The target is the glutaredoxin-like protein NrdH from Microbacterium: MSLPSHLTAPPSGDITVWTKPSCVQCTAVKRRLTEAGVPFTERDLTAEEHESDLEYFRKLGYRSAPITAHGAVAVPGFVPAEIDRIIAAWRAEKDAEVGA

The starting nanobody, numbered sequentially along its chain: QVQLVESGGGLVQAGGSLRLSCAASGYTDSIAMMGWFRQAPGKEREGVAAMELRDDETLYADSVKGRFTISRDKGKNTVYLQMDSLKPEDTATYYCAAVQLDYNGIARFHWGQGTQVTVSS

Computed backbone of the complex, before any changes:
């Protein structure tokens, strides 16, 4: 059990996508990340162990899935430009870590 | 620029109490929520409590419900965490966090440097 919504901030480089079953936009976000070769953790907002996540997001005004988070940023919905910014930020962090 | 300053950590015996404070200063206009998370060595970060600043509604982790209380001063961006019935497993660094929302709904998170809470048996 957790309250991950207020804890998506750095230094973690991991991407988390909160989803629902039978969610077309959730599939679109996951597909865009997968096609870019970017790993992510999926959390089902309808699961009982994530009830606090759902309540937290509703208080922020996020009323539906998906929600995509990386570092200190969370993006509601499928907004390709914002997902691409998350992809670019993730890659920049990986390049800095690998930099010789 | 948003600055978060925590205080109130320390050493306490099991069953004891502590009160943490967090003051936000700088550009605080769009802060929608404030709260606390904690991290113990070798463990993942865990959200503890949060408060929506417009209506003072609260969220708690199940592990602290009934023992911890988040509150705020009206008219200030200061939140408190009252921690009662403390257990050794509550030992962690406690961080204050704030969430700003822009007009597109994108959330941006801020946190302080943390304050240590150690609960001995």
């Amino acid at each position: 059990m957790s309250l991950p919504s207020h804890l998506t901030a750095p230094p973690s480089g991991d991407i988390t996508v909160w989803t629902k079953p039978s969610c077309v936009q959730c599939t679109a976000v996951k597909r865009r990340l997968t096609e870019a070769g970017v790993p992510f953790t999926e959390r089902d907002l309808t699961a009982e162990e994530h009830e606090s996540d759902l309540e937290y997001f509703r208080k922020l005004g996020y009323r539906s899935a998906p929600i995509t988070a990386h570092g200190a940023v969370a993006v509601p919905g499928f907004v390709p430009a914002e997902i691409d910014r998350i992809i670019a930020a993730w890659r920049a962090e990986k390049d800095a870590e690998v930099g010789a | 620029q948003v600055q978060l300053v925590e205080s109130g950590g320390g050493l306490v015996q099991a069953g004891g109490s502590l009160r943490l404070s967090c003051a936000a200063s700088g550009y605080t206009d769009s802060i929608a929520m404030m709260g606390w998370f904690r991290q113990a060595p070798g463990k993942e970060r865990e959200g503890v409590a949060a408060m929506e600043l417009r209506d003072d509604e609260t969220l708690y982790a199940d592990s602290v419900k009934g023992r911890f209380t988040i509150s705020r001063d009206k008219g200030k961006n200061t939140v408190y965490l009252q921690m009662d019935s403390l257990k050794p497993e509550d030992t962690a660094t406690y961080y204050c966090a704030a969430v700003q929302l822009d007009y597109n709904g994108i959330a941006r998170f801020h946190w302080g440097q943390g304050t240590q809470v150690t609960v001995s048996s």

All structures and outcomes here are predicted rather than measured, so real binding may differ.

## L101→F

Variant L101→F is predicted to be a poorer binder than the starting design. The CDR3 leucine rests against target L60 and Y62, whereas with phenylalanine the nanobody cannot be placed reliably. The rigid ring may fit that patch badly.

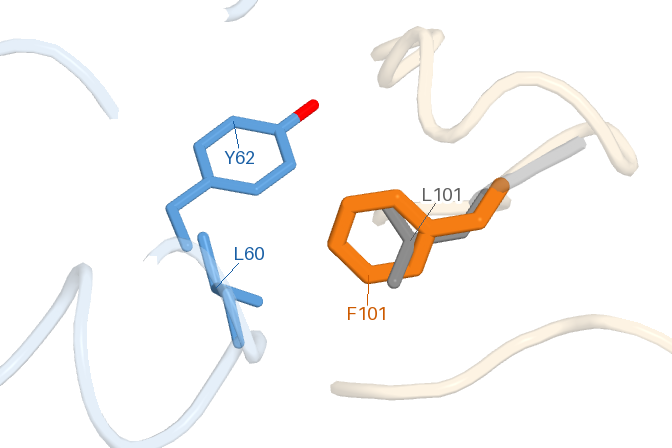
L101→F beside target L60 and Y62, with the old side chain gray, the new one orange and target residues blue. The close-ups each come from a single predicted structure, whose polar contacts are dashed; the text counts only contacts that most of the models share.

## M33→L and F109→Q

M33→L in CDR1 with F109→Q in CDR3 is expected to leave affinity about the same. L33 keeps target Y56 but loses L60. Q109 retains the backbone hydrogen bond to target A72 and trades V73 and A74 for L7, while framework W111 loses target A9 and A72. New packing between binder E52 and target K59 may partly compensate. The starting design remains the current lead.

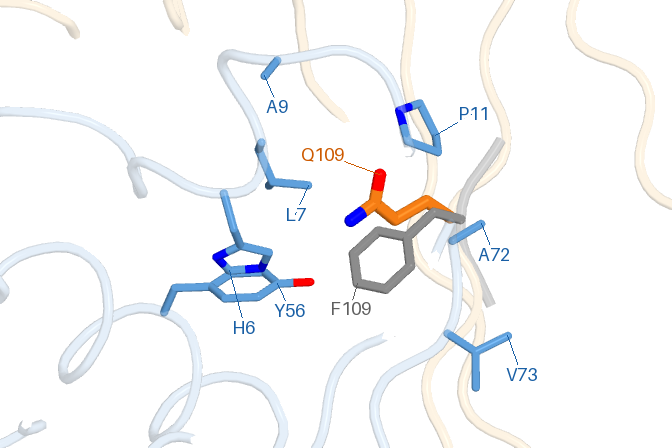
F109→Q among target L7, Y56, A72 and V73.

## A50→L and F109→Y

For A50→L with F109→Y, the prediction is unfavorable. In CDR2, L50 reaches target L3 and Y56, where alanine made no lasting contact, and Y109 adds hydrogen bonds to target H6 and Y56. Binder W111 again loses target A9 and A72, but that was tolerated before, so the contacts leave the decline unexplained.

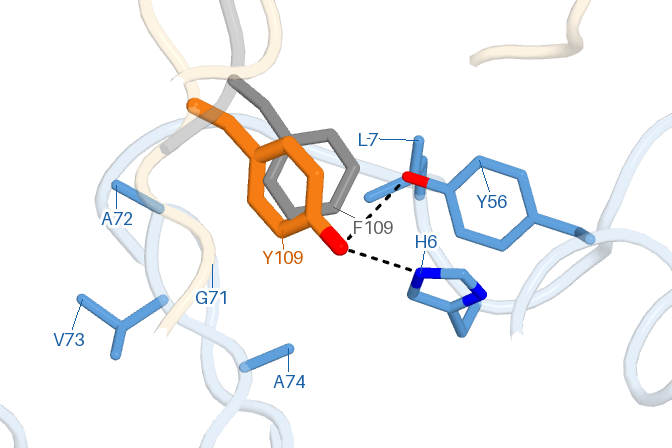
F109→Y with target H6, L7, Y56 and A72.

## L59→I and A107→Y

Variant L59→I with A107→Y is modelled as a severely compromised binder, with no dependable binding geometry. In the current lead, CDR2 L59 lies against target L3, E55 and K59, and the backbone of CDR3 A107 hydrogen-bonds to target Y62 and A74. Either isoleucine's branching or tyrosine's bulk could disturb this close approach.

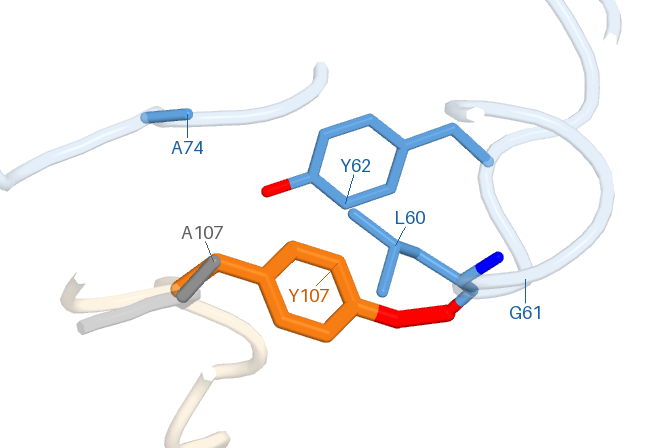
A107→Y near target L60, Y62 and A74.

## V99→N

V99→N in CDR3 is expected to lower affinity sharply, and the structure of the complex becomes uncertain. Valine makes a hydrophobic contact with target L60, and an amide there would probably give up water without finding a hydrogen-bond partner.

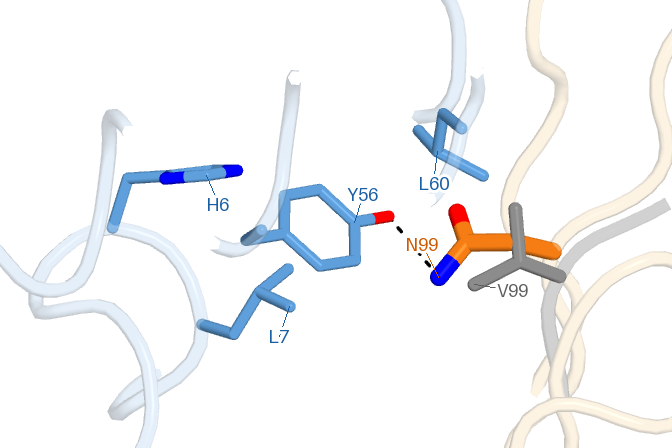
V99→N with target L7, Y56 and L60.

## F109→L

The computed effect of F109→L is unfavorable. Leucine keeps its packing and backbone bond with target A72 but no longer reaches V73 or A74, and binder W111 loses target A9 and A72. Reduced coverage may contribute, though the glutamine variant tolerated these same losses while gaining contacts elsewhere.

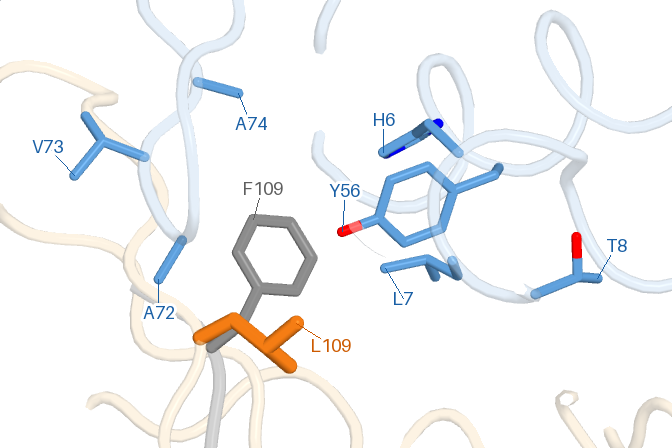
F109→L beside target A72, V73 and A74.

## L59→N and L101→P

Variant L59→N with L101→P is predicted to bind far more weakly and cannot be positioned with confidence. It removes one leucine from target L3, E55 and K59 and another from L60 and Y62. Proline may also distort CDR3, but the two effects cannot be separated.

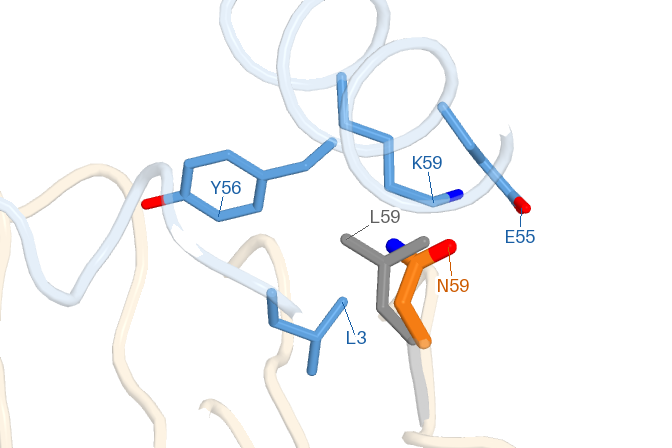
L59→N, superimposed on the earlier design's pose, with target L3, E55, Y56 and K59.

## E57→D

E57→D in CDR2 is expected to raise affinity. Both acids form a salt bridge with target K59, so the contacts alone do not explain the gain. Aspartate, one methylene shorter, may hold the charge in place with less flexibility to lose. This variant becomes the current lead.

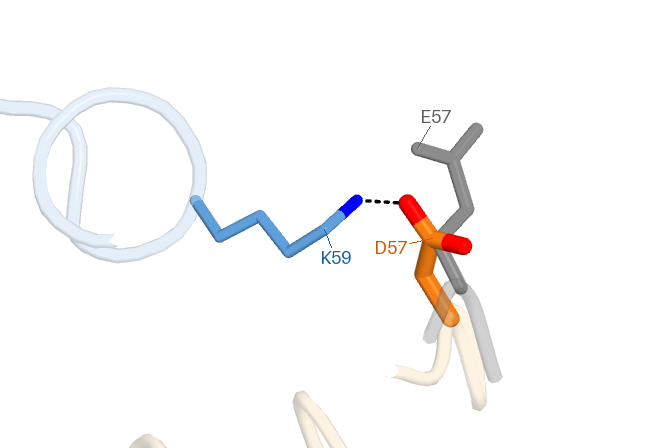
E57→D opposite target K59.

## L101→D

For L101→D, the prediction is strongly unfavorable, and no trustworthy complex emerges. In the current lead this leucine lies against target Y62. A short carboxylate is probably a poor substitute, since it offers little nonpolar surface and is costly to desolvate.

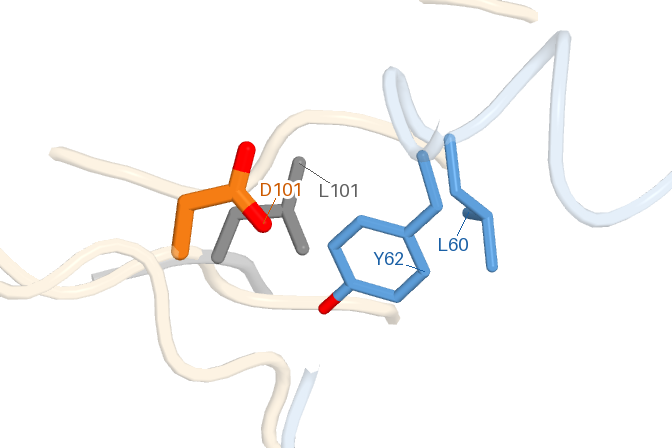
L101→D beside target L60 and Y62.

## N104→S

Variant N104→S is modelled as roughly equivalent to the current lead. Both side chains only graze target P76, so this CDR3 position seems to contribute little directly. The asparagine stays.

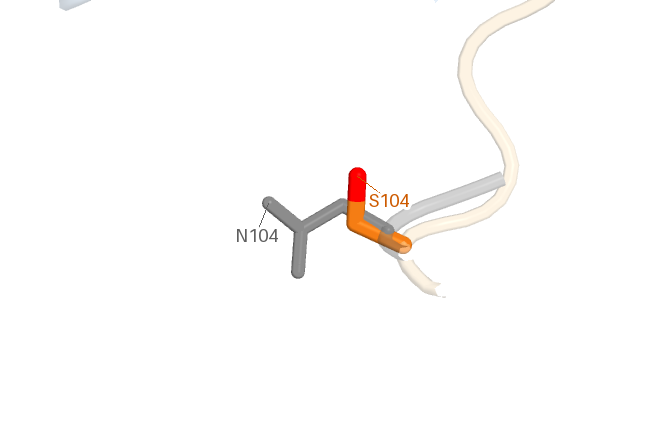
N104→S, with no target residue near enough to be drawn.

## A97→L and I106→K

A97→L with I106→K, both in CDR3, is expected to lower affinity. A97 only brushed target T8, whereas L97 meets L7. K106 keeps isoleucine's contacts with target V75 and E82, adding V73 and a salt bridge to E82. However, binder W111 loses target P10 and A72, and binder L59 trades target Y56 for M1. These shifts may outweigh the new charge pair.

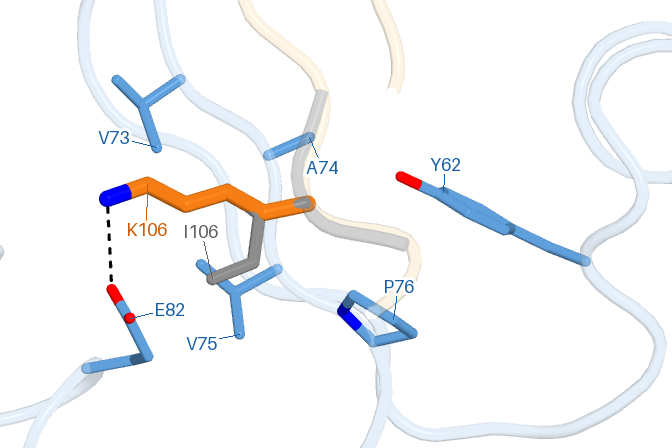
I106→K with target V73, V75 and E82.

## A107→M

For A107→M, the prediction is essentially no effect. Methionine reaches target F57, L60, Y62 and A74 and keeps the backbone bond to A74, but the one to Y62 disappears. The added packing and the lost bond may cancel, and alanine is retained.

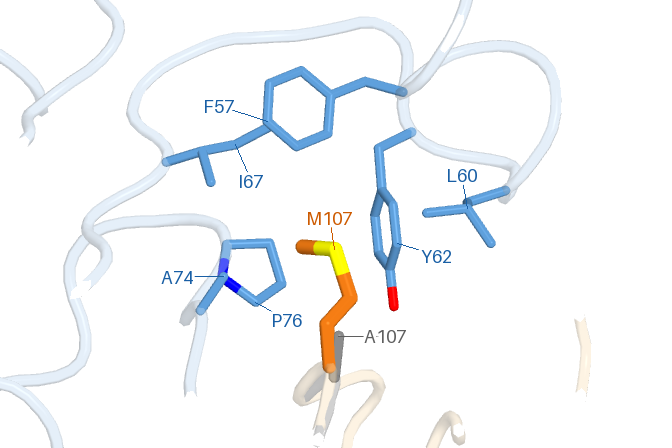
A107→M among target F57, L60, Y62 and A74.

## S30→G and E52→T

Variant S30→G with E52→T is predicted to be an improved binder and becomes the current lead. In CDR2, E52 only skimmed target K59, whereas T52 packs against it, as binder D57 now does too. Binder F109 loses a contact with target L7, and CDR1 position 30 has no steady partner before or after. A snugger fit around the lysine is a plausible cause, though neither mutation is tested alone.

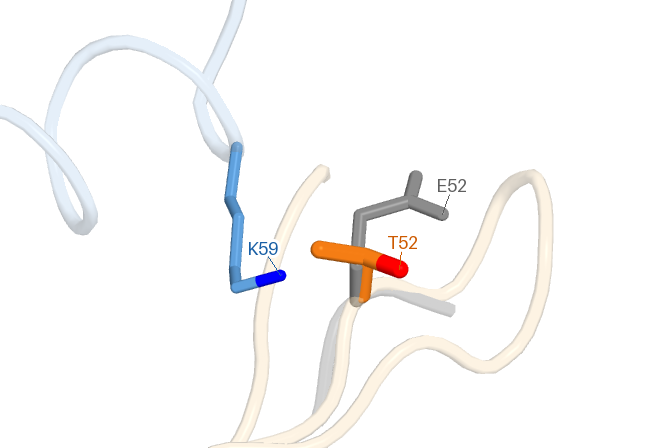
E52→T next to target K59.

## L59→Y and V99→M

L59→Y with V99→M is expected to lower affinity greatly. Binder L59 touched target L3 and K59, while Y59 spreads across target M1 to P4 and hydrogen-bonds to K59. M99 stays on target L60. In the framework, G47 gains a backbone bond with target T8, but R45 loses target A9 and W111 loses target A72. The larger side chains may push the nanobody into a poorer orientation.

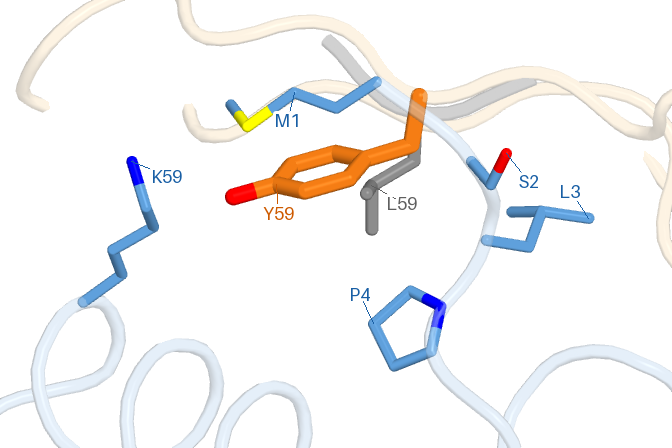
L59→Y with target M1 to P4 and K59, the old binder superimposed on the new pose.

## D57→Q and R108→G

The computed effect of D57→Q with R108→G is strongly unfavorable, leaving the binding geometry unresolved. Neutral glutamine cannot replace the salt bridge to target K59. R108 has only glancing contact with target A72 and V73, but glycine could loosen CDR3, so either mutation may be responsible.

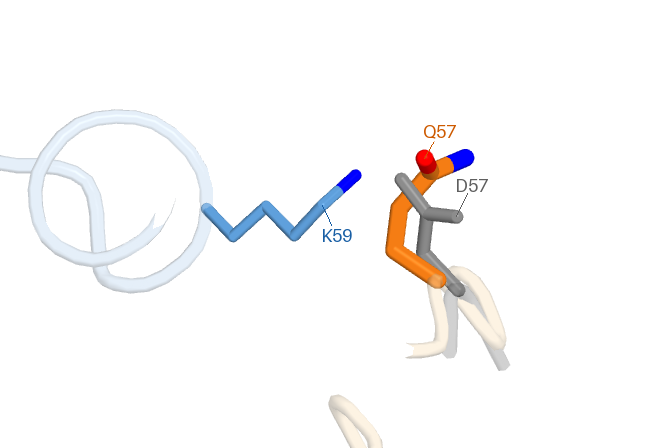
D57→Q, superimposed on the earlier design's pose, beside target K59.

## D57→E and L101→Y

Variant D57→E with L101→Y is modelled as a much poorer binder. E57 keeps the salt bridge to target K59 but loses the packing. Y101 still meets target L60 and Y62 and adds a hydrogen bond to the L60 backbone. The result fits the earlier preferences for aspartate at 57 and for leucine over a ring at 101.

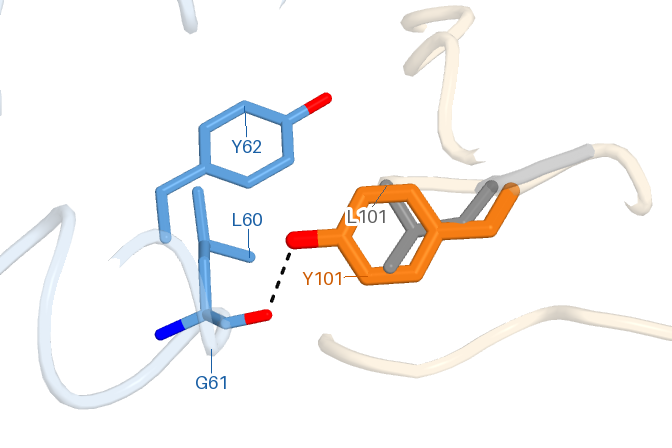
L101→Y with target L60, G61 and Y62.

## I106→M and R108→E

I106→M with R108→E is expected to reduce affinity. M106 keeps target E82 and adds V75, while position 108 remains at the fringe, near target A72. The contacts offer no clear cause, although the charge reversal might matter.

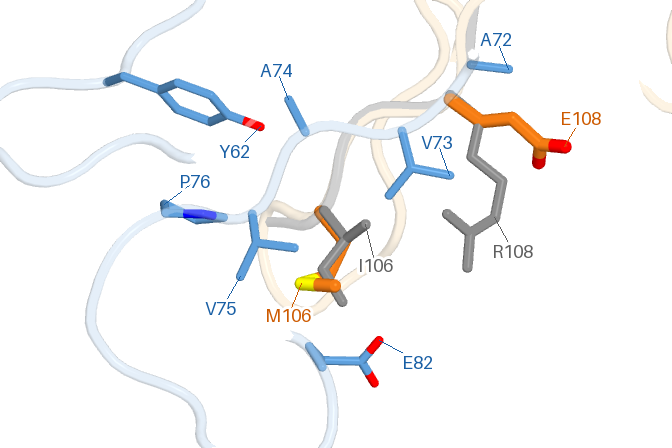
I106→M and R108→E with target A72, V73, V75 and E82.

## D29→Y and G105→R

For D29→Y with G105→R, the prediction is favorable, and both are kept. In CDR3, R105 preserves glycine's backbone bond to target Y62 and adds a hydrogen bond to the G61 backbone, while binder F109 regains target L7. CDR1 position 29 makes no persistent contact in either form. That points toward the arginine, a good donor for backbone carbonyls, although the pair does not isolate it.

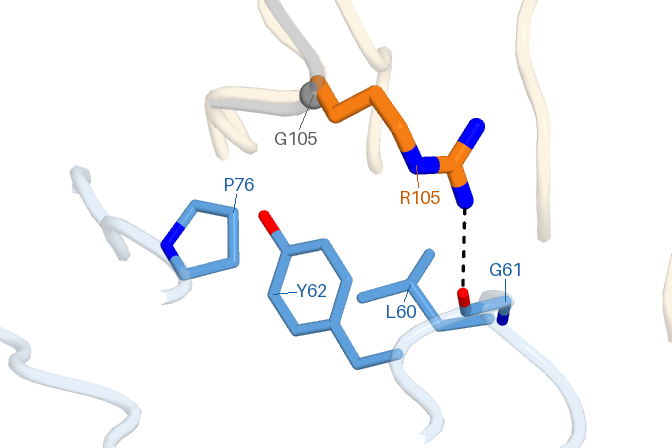
G105→R near target L60, G61, Y62 and P76.

## The resulting design

The best design carries D29→Y, S30→G, E52→T, E57→D and G105→R, and is predicted to bind far better than the starting nanobody.

Its sequence: QVQLVESGGGLVQAGGSLRLSCAASGYTYGIAMMGWFRQAPGKEREGVAAMTLRDDDTLYADSVKGRFTISRDKGKNTVYLQMDSLKPEDTATYYCAAVQLDYNRIARFHWGQGTQVTVSS

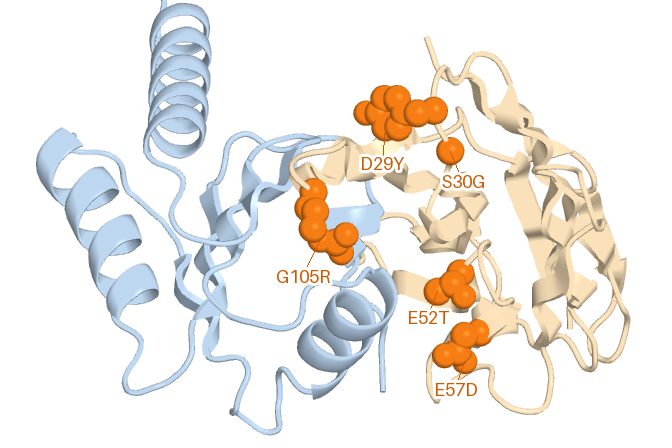
The whole final complex, with the target pale blue, the binder pale orange and side chains that differ from the start as orange spheres.

The predictions favor a CDR3 whose backbone, at positions 105, 107 and 109, hydrogen-bonds to target Y62, A74 and A72. Around those bonds they favor moderately sized aliphatic side chains, with V99 and L101 covering the target's L60 and Y62 patch and I106 lying by target V75 and E82. Arginine appears to suit 105, and 107 accepts alanine or methionine. At 109 phenylalanine does better than leucine, though glutamine is tolerated alongside M33→L.

In CDR2, the preferred arrangement surrounds target K59 with a short acid at 57, threonine at 52 and leucine at 59. The framework also carries part of the interface, with F37, R45 and W111 against the target's T8 to P11 stretch.

The predictions argue most directly against asparagine at 99 and an acid or aromatic ring at 101. Replacing binder L59, I106 or R108, removing the charge at 57 and putting tyrosine at 107 also look risky, though that evidence comes from paired mutations. Added hydrogen bonds or salt bridges are not enough in themselves, and the predicted gains come from variants that leave the existing interface largely in place.